A minibinder against a DMP19 family protein

The starting design is an 87-residue minibinder that lays two helices and a long loop against a DMP19 family protein from Bacteroidales. Every structure here is computed, and the effect of each mutation is inferred from a predicted interface rather than measured.

Target: MRLPCMESEVFDSIMCAVELHAEVINGGFNQYYYNSGGERAQKAEDTFVKLGADRIANVVKRANNQYAANRDELQSVWDGTKEGFAHGYKEKLFDAFDDEYYALMKNDRQLYRMIGRYIKQHPQEFLTGMTE

Starting design: MEELIKELRRLMNSPDAGSPKTQRRIRQLLIKILVKEVLKNDDEDVLDEVFKEFYELTRGGRLRILYEEIKSVTVDDRPDKFKKFDK

A model of the two together, with the target as the first chain:
Amino acid sequence: MRLPCMESEVFDSIMCAVELHAEVINGGFNQYYYNSGGERAQKAEDTFVKLGADRIANVVKRANNQYAANRDELQSVWDGTKEGFAHGYKEKLFDAFDDEYYALMKNDRQLYRMIGRYIKQHPQEFLTGMTE
Amino acid sequence: MEELIKELRRLMNSPDAGSPKTQRRIRQLLIKILVKEVLKNDDEDVLDEVFKEFYELTRGGRLRILYEEIKSVTVDDRPDKFKKFDK
């Protein structure tokens, strides 16, 4: 069960991208889909487009398509065991996307710098979400 | 601002940090703080420090999606290639 989204759509969109980023830099797309179930993956993809990160969005899109193509198998093997978790790594399902993502996300501040640029360009989208 | 950051750290370190209610509050505070800092600062060096702090607050699985059916595995269960990014 997942919690309801935040008060505004733009806040939720940014959180989707941050959540994906944190998982992918920690354990790749396999970890992201394992922990998230992929439920917010399309919104994360759309958010990278919104942030102007089209090359990142393309990597996320292809990883999302790979997950969708293997979703039933992955979810059936993800039974809480280390072997189940390792299946996607062993099959190298996301290795190419992980490598591409790391190459495009060159430093620890890059995502937040992109988010900051968007906020500066669209401040009115964030003003209503700043209530208390 | 200092008050918001203190509350965020308190929530992230609390015993119920993984609960749905606490995670919702953490997400609200994270975005609120980021927006406030970006909108009030034009100095790139100040903003770079803010972005670095946000990276540190969200790395290593600290910002988690709560799933009752699927548990996060420990960082030690990841392939070795990802462990080099811990440093």

On the binder's second helix, Ile31, Leu34, Val35, Val38 and Leu39 cover a hydrophobic surface that includes target Phe11, Met15, Ile115 and Ile119. Just beyond, binder Asp42 pairs with target Lys120. The third helix sets Phe51, Phe54 and Tyr55 around target Tyr112, and Asp48 against target Arg113. In the long loop, Phe82 lies among target Tyr89, Tyr102 and their neighbors. Mutations are always in the binder, and each mutant is made from and compared with the incumbent, the best design so far.

The first mutant, Arg27Gln with Ile31Thr, comes out behind in the prediction. Both sites are on the second helix, where Arg27 only grazes target Met15 and Glu19 but Ile31 nestles against target Phe11, Ile14 and Met15. The mutant cannot be placed reliably. A small, polar threonine on that greasy patch is the likelier cause.

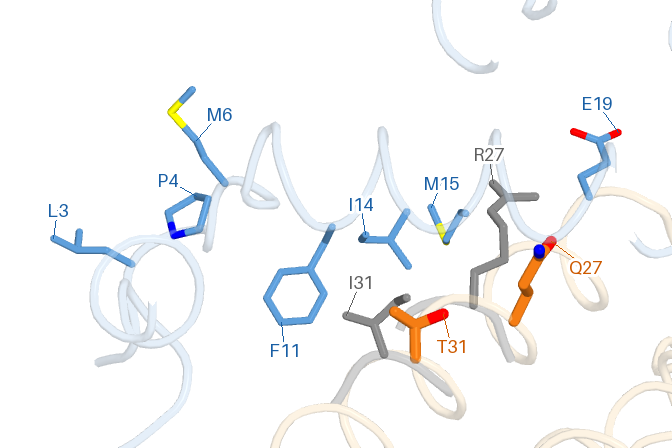
Ile31Thr and Arg27Gln near target Phe11, Ile14, Met15 and Glu19, with old side chains gray, new ones orange and target residues blue. In every panel, a dashed line is a polar contact in that particular model; only those that persist from model to model count as bonds in the text.

Asp42Tyr, Ile65Phe and Asp77Glu, all in loops, together come out behind. Tyr42 gives up the salt bridge to target Lys120, and Phe65 finds no steady partner. Glu77 lies on target Lys82, Phe85 and Ala86 without the aspartate's salt bridge. The binder shifts, and the backbone hydrogen bonds from its Val38 and Asn41 to Lys120 also go, suggesting that this anchor matters.

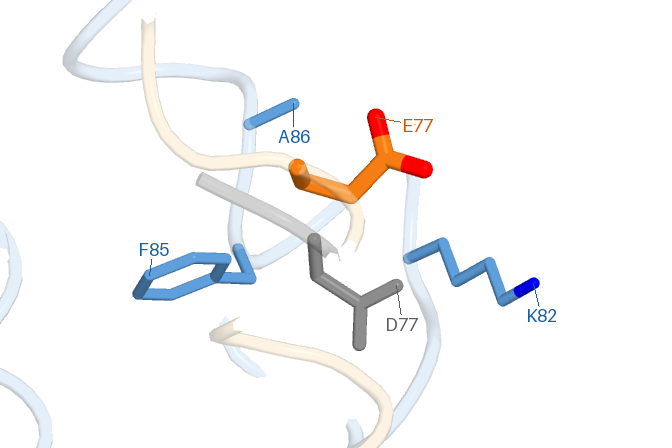
Asp77Glu beside target Lys82, Phe85 and Ala86.

With Leu39Ala, Tyr55Phe and Arg64Met, the prediction falls far behind and yields no dependable pose. Alanine shortens the side chain that covers target Ile119 and Pro123, while phenylalanine removes a hydroxyl near target Asp108 and Tyr112. Arg64 only brushes target Asn35, so the other two changes are the stronger suspects.

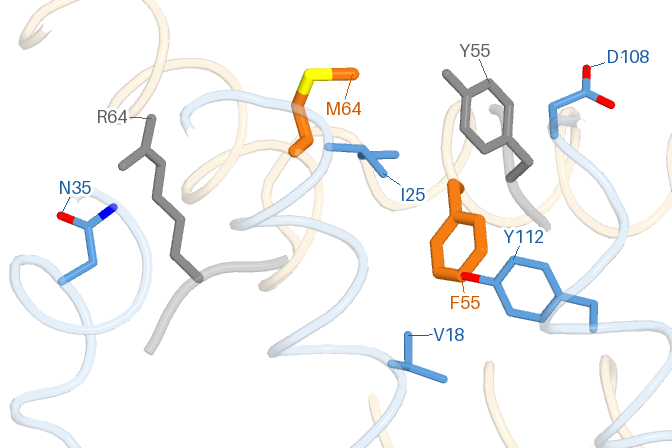
Tyr55Phe and Arg64Met, overlaid on the earlier pose, with target Ile25, Asn35, Asp108 and Tyr112.

The loop mutations Glu69Phe and Lys81Leu also come out far behind. Glu69 has no steady contact to lose, whereas Lys81 forms a salt bridge with target Asp95 that leucine cannot make. The mutant's position is uncertain, and that single bridge hardly explains so large a loss.

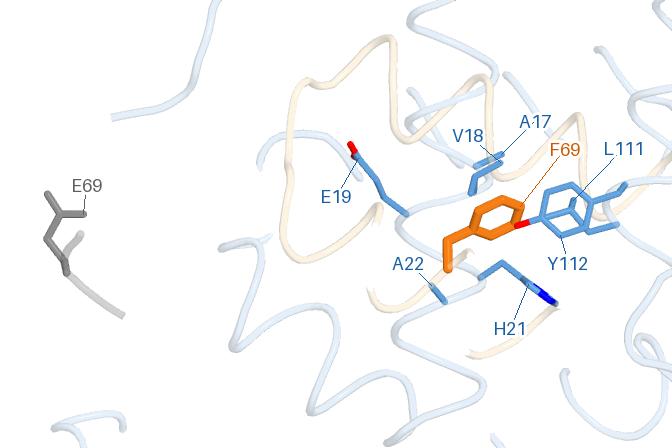
Glu69Phe, overlaid on the earlier pose, with target Val18, His21, Ala22 and Tyr112.

Leu30Trp with Phe82Asn ends up behind the incumbent. Trp30 reaches from the second helix to target Tyr112, a new contact, but Asn82 leaves the site the phenyl ring filled. In the shifted pose, binder Phe54 loses Tyr112, and Asp48 and Phe51 come off target Arg109. Either crowding by tryptophan or release of the loop could be responsible.

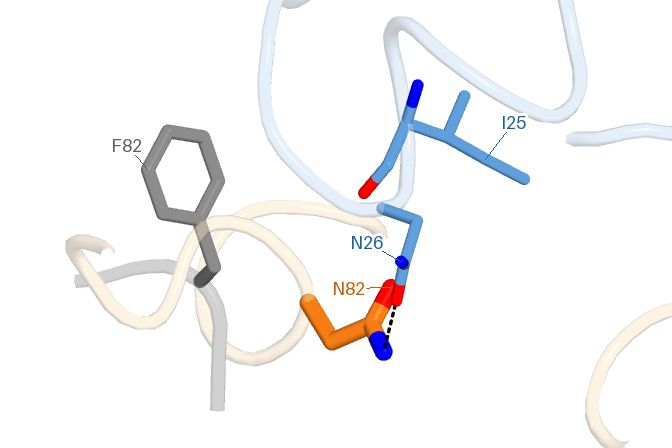
Phe82Asn near target Ile25 and Asn26, with the old binder overlaid on the new pose.

Leu39Arg, Val73Ile and Phe82Leu leave the design behind in the prediction. The loop changes are mild: Ile73 still touches target Phe85, and Leu82 keeps most of the ring's partners. Arg39, however, abandons target Ile119 and Pro123 for Leu127. Its charged tip probably suits that nonpolar surface poorly.

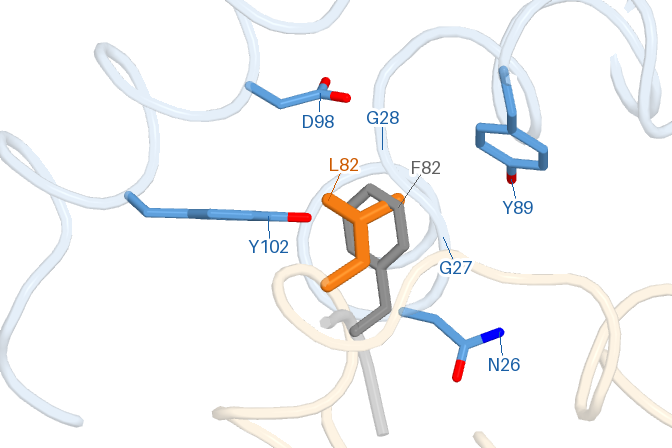
Phe82Leu among target Gly27, Gly28, Tyr89, Asp98 and Tyr102.

The mutant carrying Lys36Phe, Val38Thr and Arg78Lys comes out behind. In the incumbent, Lys36 rests on target Met130, Val38 fits against target Gly116, Ile119 and Lys120, and Arg78 hydrogen-bonds to the backbone of target Asn26. No trustworthy pose emerges. Threonine keeps valine's shape but brings a hydroxyl to a largely nonpolar contact, one plausible cost among several.

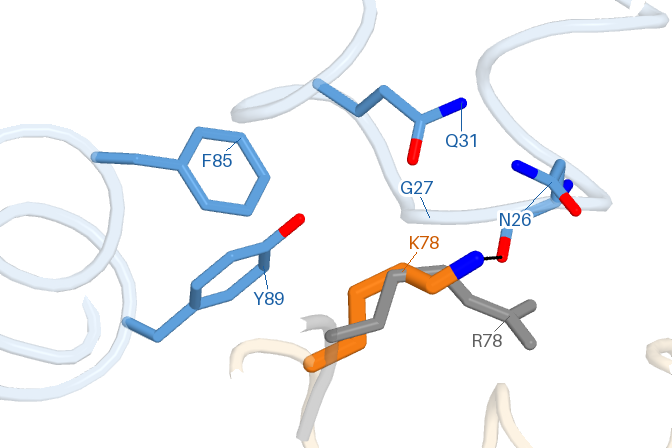
Arg78Lys near target Asn26, Gly27, Gln31 and Tyr89.

Arg27Phe, Asp48Ser and Val73Ala put the design far behind, with no settled placement. Serine cannot replace the third helix's salt bridge from Asp48 to target Arg113, alanine offers target Phe85 less surface, and a bulky ring replaces the lightly engaged Arg27. The blame cannot be divided among them.

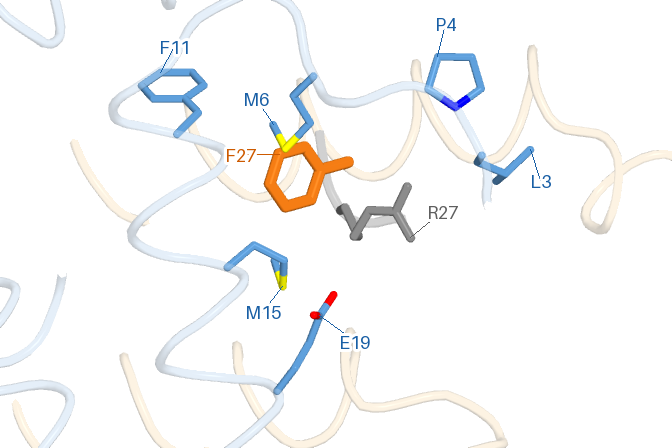
Arg27Phe, overlaid on the earlier pose, with target Met6, Phe11, Met15 and Glu19.

Lys32Glu paired with Asp42Glu comes out behind in the prediction. Position 32, on the second helix, makes only glancing contact with either charge. Glu42 keeps its charge yet scarcely reaches target Lys120, and the binder shifts, taking its Val35 off target Phe11. The salt bridge may depend on side-chain length as well as charge.

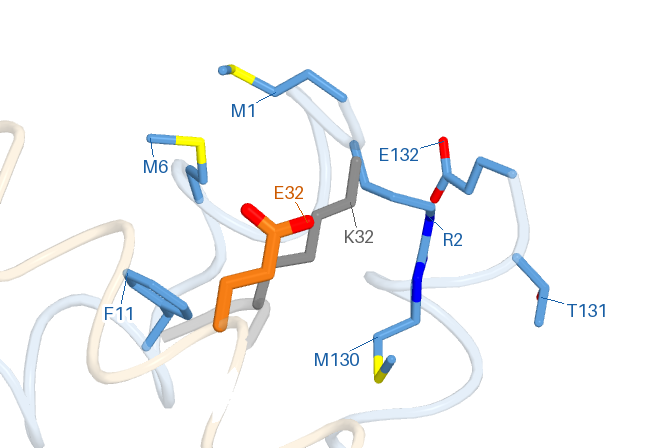
Lys32Glu with target Met1, Arg2, Met6, Phe11 and Met130.

Lys21Phe, Lys32Leu and Leu39Tyr, all on the second helix, finish behind. Position 21 stays out of contact, Leu32 picks up target Leu3 and Met6, and Tyr39 keeps the leucine's partners while adding target Leu127 and a hydrogen bond to the Ile119 backbone. But binder Val38 loses its hydrogen bond to target Lys120, and Tyr55 leaves target Ile25 and Tyr112. Local gains seem to be paid for elsewhere.

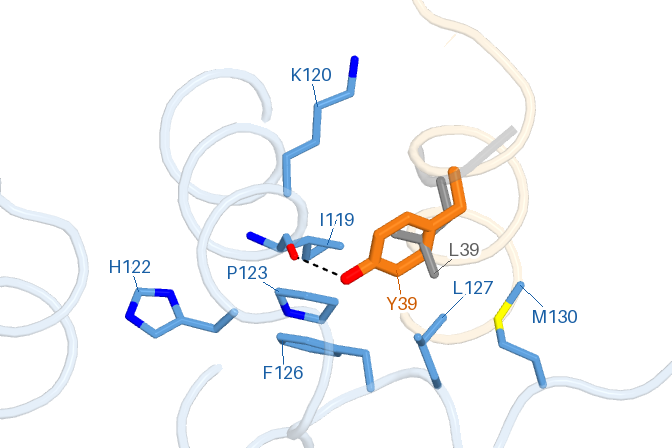
Leu39Tyr against target Ile119, Pro123 and Leu127.

For Ile31Asp, Gly61His and Leu63Met, the prediction lands far behind and fixes no clear pose. Gly61 and Leu63, where the third helix gives way to the loop, contribute little contact beforehand. Aspartate would put a charge against target Phe11, Ile14 and Met15, and stripping water from a carboxylate is costly. This fits the earlier result with threonine.

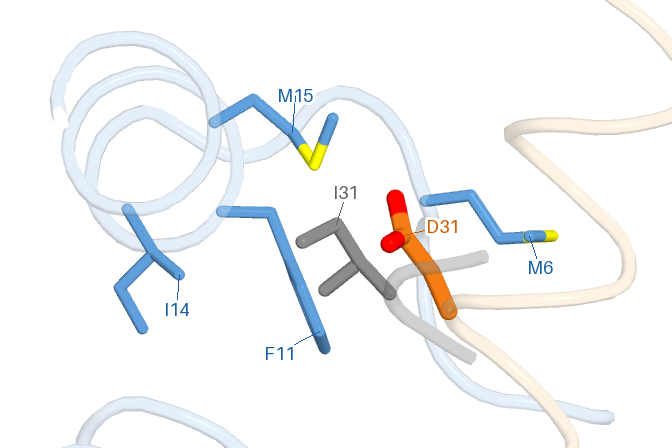
Ile31Asp beside target Met6, Phe11, Ile14 and Met15.

Phe54Tyr, Tyr67Gln and Phe82Gln come out behind. Tyr54 loses the third helix's ring contact with target Tyr112, Gln67 lets go of target Asn35, and Gln82 merely skims target Ile25 and Asn26. The binder moves and sheds its backbone hydrogen bonds to target Lys120. Weaker aromatic packing is a reasonable explanation, though no one site is isolated.

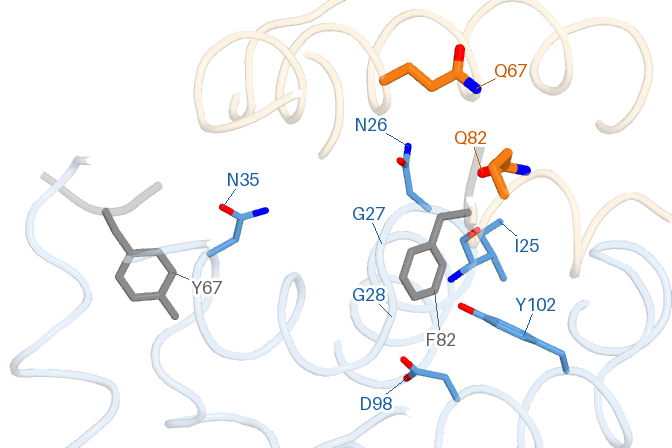
Phe82Gln and Tyr67Gln with target Ile25, Asn26, Asn35 and Tyr102.

Gln23Arg with Leu66Phe comes out ahead in the prediction and becomes the incumbent. Position 23, on the second helix, has no steady contact before or after. In the loop, Phe66 settles on target Met15, Val18 and Glu19, where leucine had no hold, and neighboring Tyr67 gains a hydrogen bond to target Glu23. Covering more of this target helix probably outweighs the lost contact between binder Val35 and target Phe11.

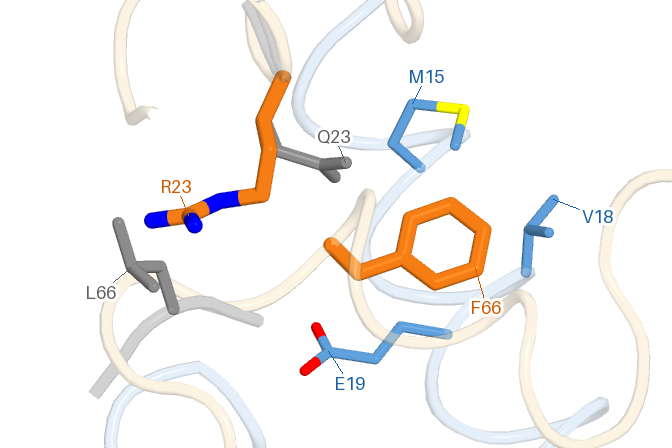
Leu66Phe and Gln23Arg with target Met15, Val18 and Glu19, the old binder overlaid on the new pose.

Asp42Tyr, Asp48Glu and Tyr67Arg come out far behind, and the binder has no reliable position. All three alter working contacts: Asp42 pairs with target Lys120, Asp48 now pairs with both target Arg109 and Arg113, and Tyr67 lies across target Glu19 and Glu23. Arginine would seem to suit those glutamates, but any benefit is lost in this combination.

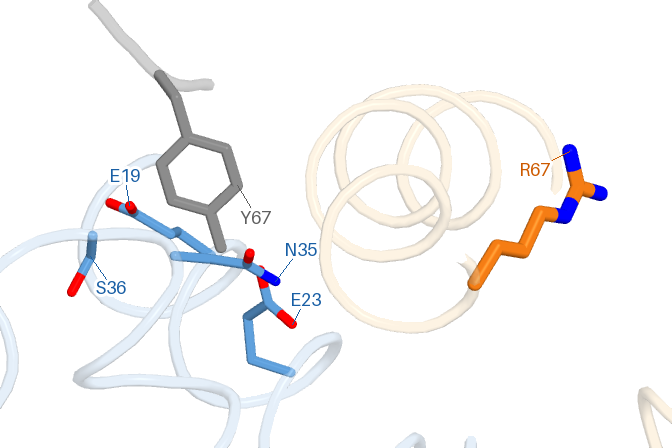
Tyr67Arg, overlaid on the earlier pose, with target Glu19, Glu23, Asn35 and Ser36.

Tyr55Glu, Ile65Pro and Pro79Leu move the design ahead, and all three are carried forward. Glu55 keeps the tyrosine's contacts with target Asp108 and Tyr112 and adds a hydrogen bond to target His21. Neither new loop residue holds the target, so the Pro79 contact with target Tyr89 disappears. The pose shifts, bringing binder Ile31 onto target Val18. The new hydrogen bond may explain the gain, although the loop changes could act indirectly.

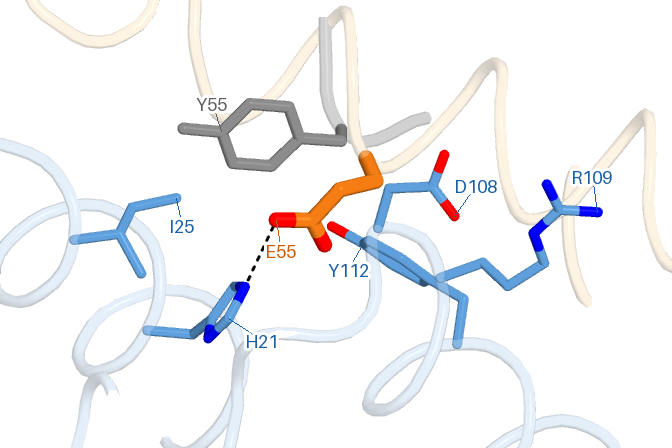
Tyr55Glu among target His21, Ile25, Asp108, Arg109 and Tyr112.

Lys32Phe, Glu49Ala and Arg78His fall far behind the incumbent. Phe32 spreads over target Leu3, Cys5, Phe11 and Met130, while Ala49 loses a faint contact with target Arg109 and His78 leaves target Tyr89. As the binder shifts, its third helix loses contacts with target His21, Ala22 and Arg109. The ring may draw the binder toward the target's chain ends at that helix's expense.

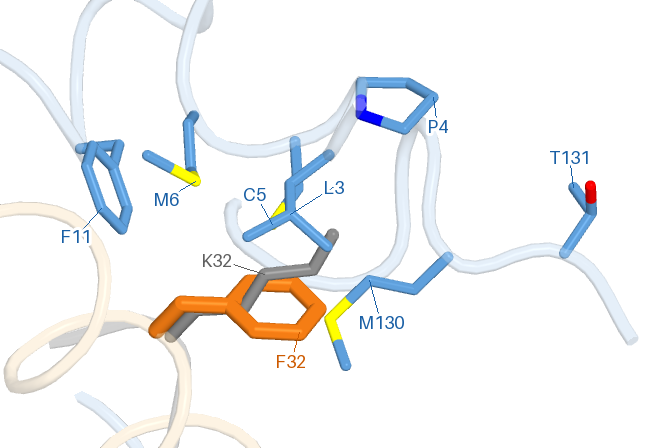
Lys32Phe near target Leu3, Cys5, Phe11 and Met130.

With Arg27Ile, Arg62Phe and Leu63Met, the prediction comes out ahead, giving a new incumbent. Ile27 rests on target Val18 and Glu19, whereas arginine lay on Met15 and Glu19. Two previously idle loop positions engage, Phe62 on target Ala22 and Met63 on target Ala22, Glu23 and Asn26. The pose adjusts, binder Arg24 pairs with target Glu19, and some contacts farther along the loop lapse. Nonpolar cover for Val18 and Ala22 is the likely benefit. Leu63Met also appeared alongside Ile31Asp, a reminder that a combined result does not judge each member.

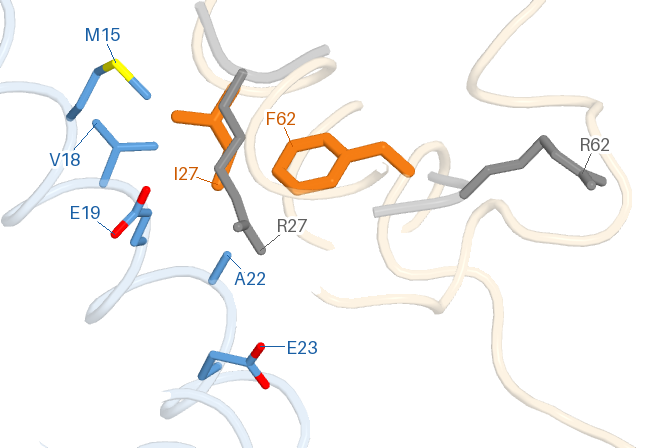
Arg27Ile and Arg62Phe against target Met15, Val18, Glu19, Ala22 and Glu23.

Pro20Asn, Ile27Val and Val73Leu come out behind. Position 20, on the second helix, still only grazes target Asn35, and loop position 73 has no steady partner either way. Val27 keeps the isoleucine's partners and adds target Met15, but the binder shifts and Asp48 loses its salt bridge to target Arg109. The local contacts do not explain the drop.

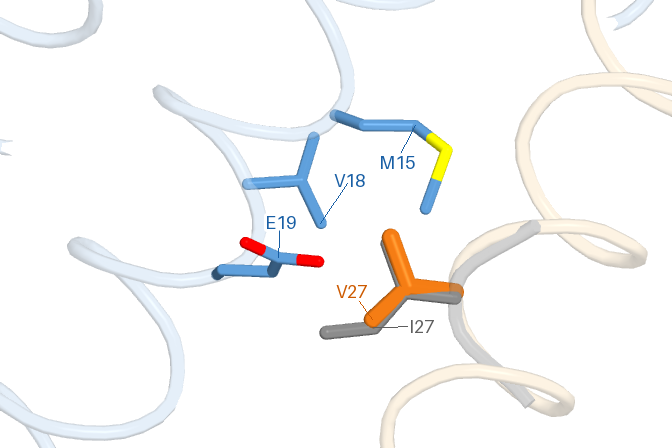
Ile27Val beside target Met15, Val18 and Glu19.

Ile31Val with Arg64Gly is also behind in the prediction. Val31 touches the same target residues as isoleucine with one carbon fewer, and Gly64 just brushes target Gln31. The shifted binder loses the salt bridge from Arg24 to target Glu19 and a hydrogen bond from Arg59 to the target Met105 backbone. Looser packing or a more flexible loop could account for it.

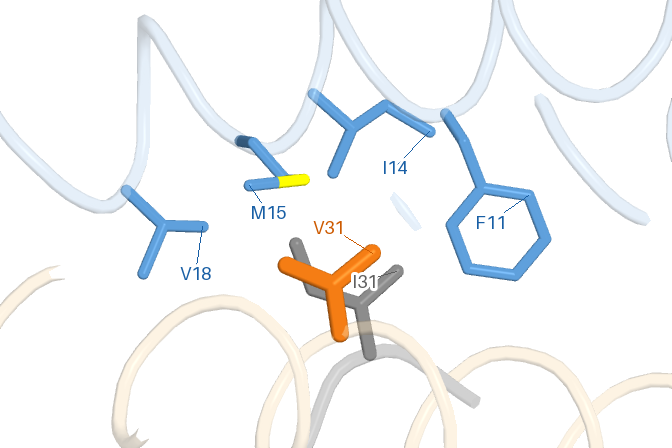
Ile31Val against target Phe11, Ile14, Met15 and Val18.

The best design overall is therefore the incumbent carrying Gln23Arg, Arg27Ile, Tyr55Glu, Arg62Phe, Leu63Met, Ile65Pro, Leu66Phe and Pro79Leu. It comes out far ahead of the start, with a confidently predicted interface.

Final design: MEELIKELRRLMNSPDAGSPKTRRRIIQLLIKILVKEVLKNDDEDVLDEVFKEFEELTRGGFMRPFYEEIKSVTVDDRLDKFKKFDK

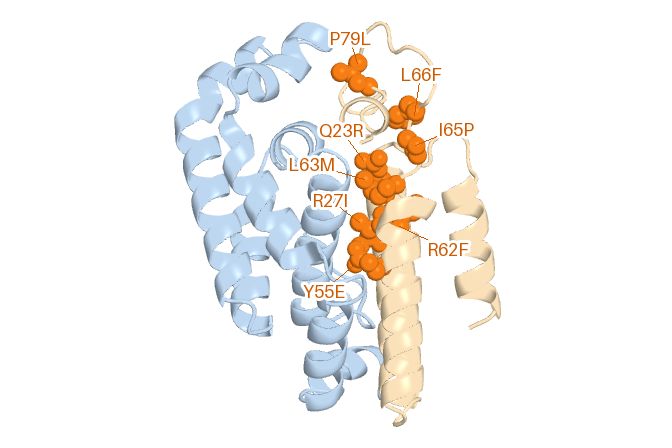
The final complex, with the target pale blue, the binder pale orange and side chains that differ from the start as orange spheres.

For this target, the predictions favor a hydrophobic stripe along the binder's second helix: isoleucine at 27 and 31 over target Phe11, Ile14, Met15 and Val18, then Leu34, Val35, Val38 and Leu39 over target Ile115, Ile119 and their neighbors. They favor Phe51 and Phe54 at target Tyr112, and nonpolar side chains at 62 and 63 over target Ala22. The distant loop appears less essential, since binder Phe66 and Phe82 make no steady contact in the final pose.

Around this core, the favored polar partners are binder Asp42 for target Lys120, Asp48 for target Arg109 and Arg113, Glu55 for target His21, and Arg23 and Arg24 for target Glu23 and Glu19. The predictions disfavor smaller or polar residues at binder position 31, replacing Leu39 or Lys32, and exchanging either anchoring aspartate, even for glutamate. Since every mutant combines changes, these preferences are inferences, and they point toward adding contacts that leave both helices seated.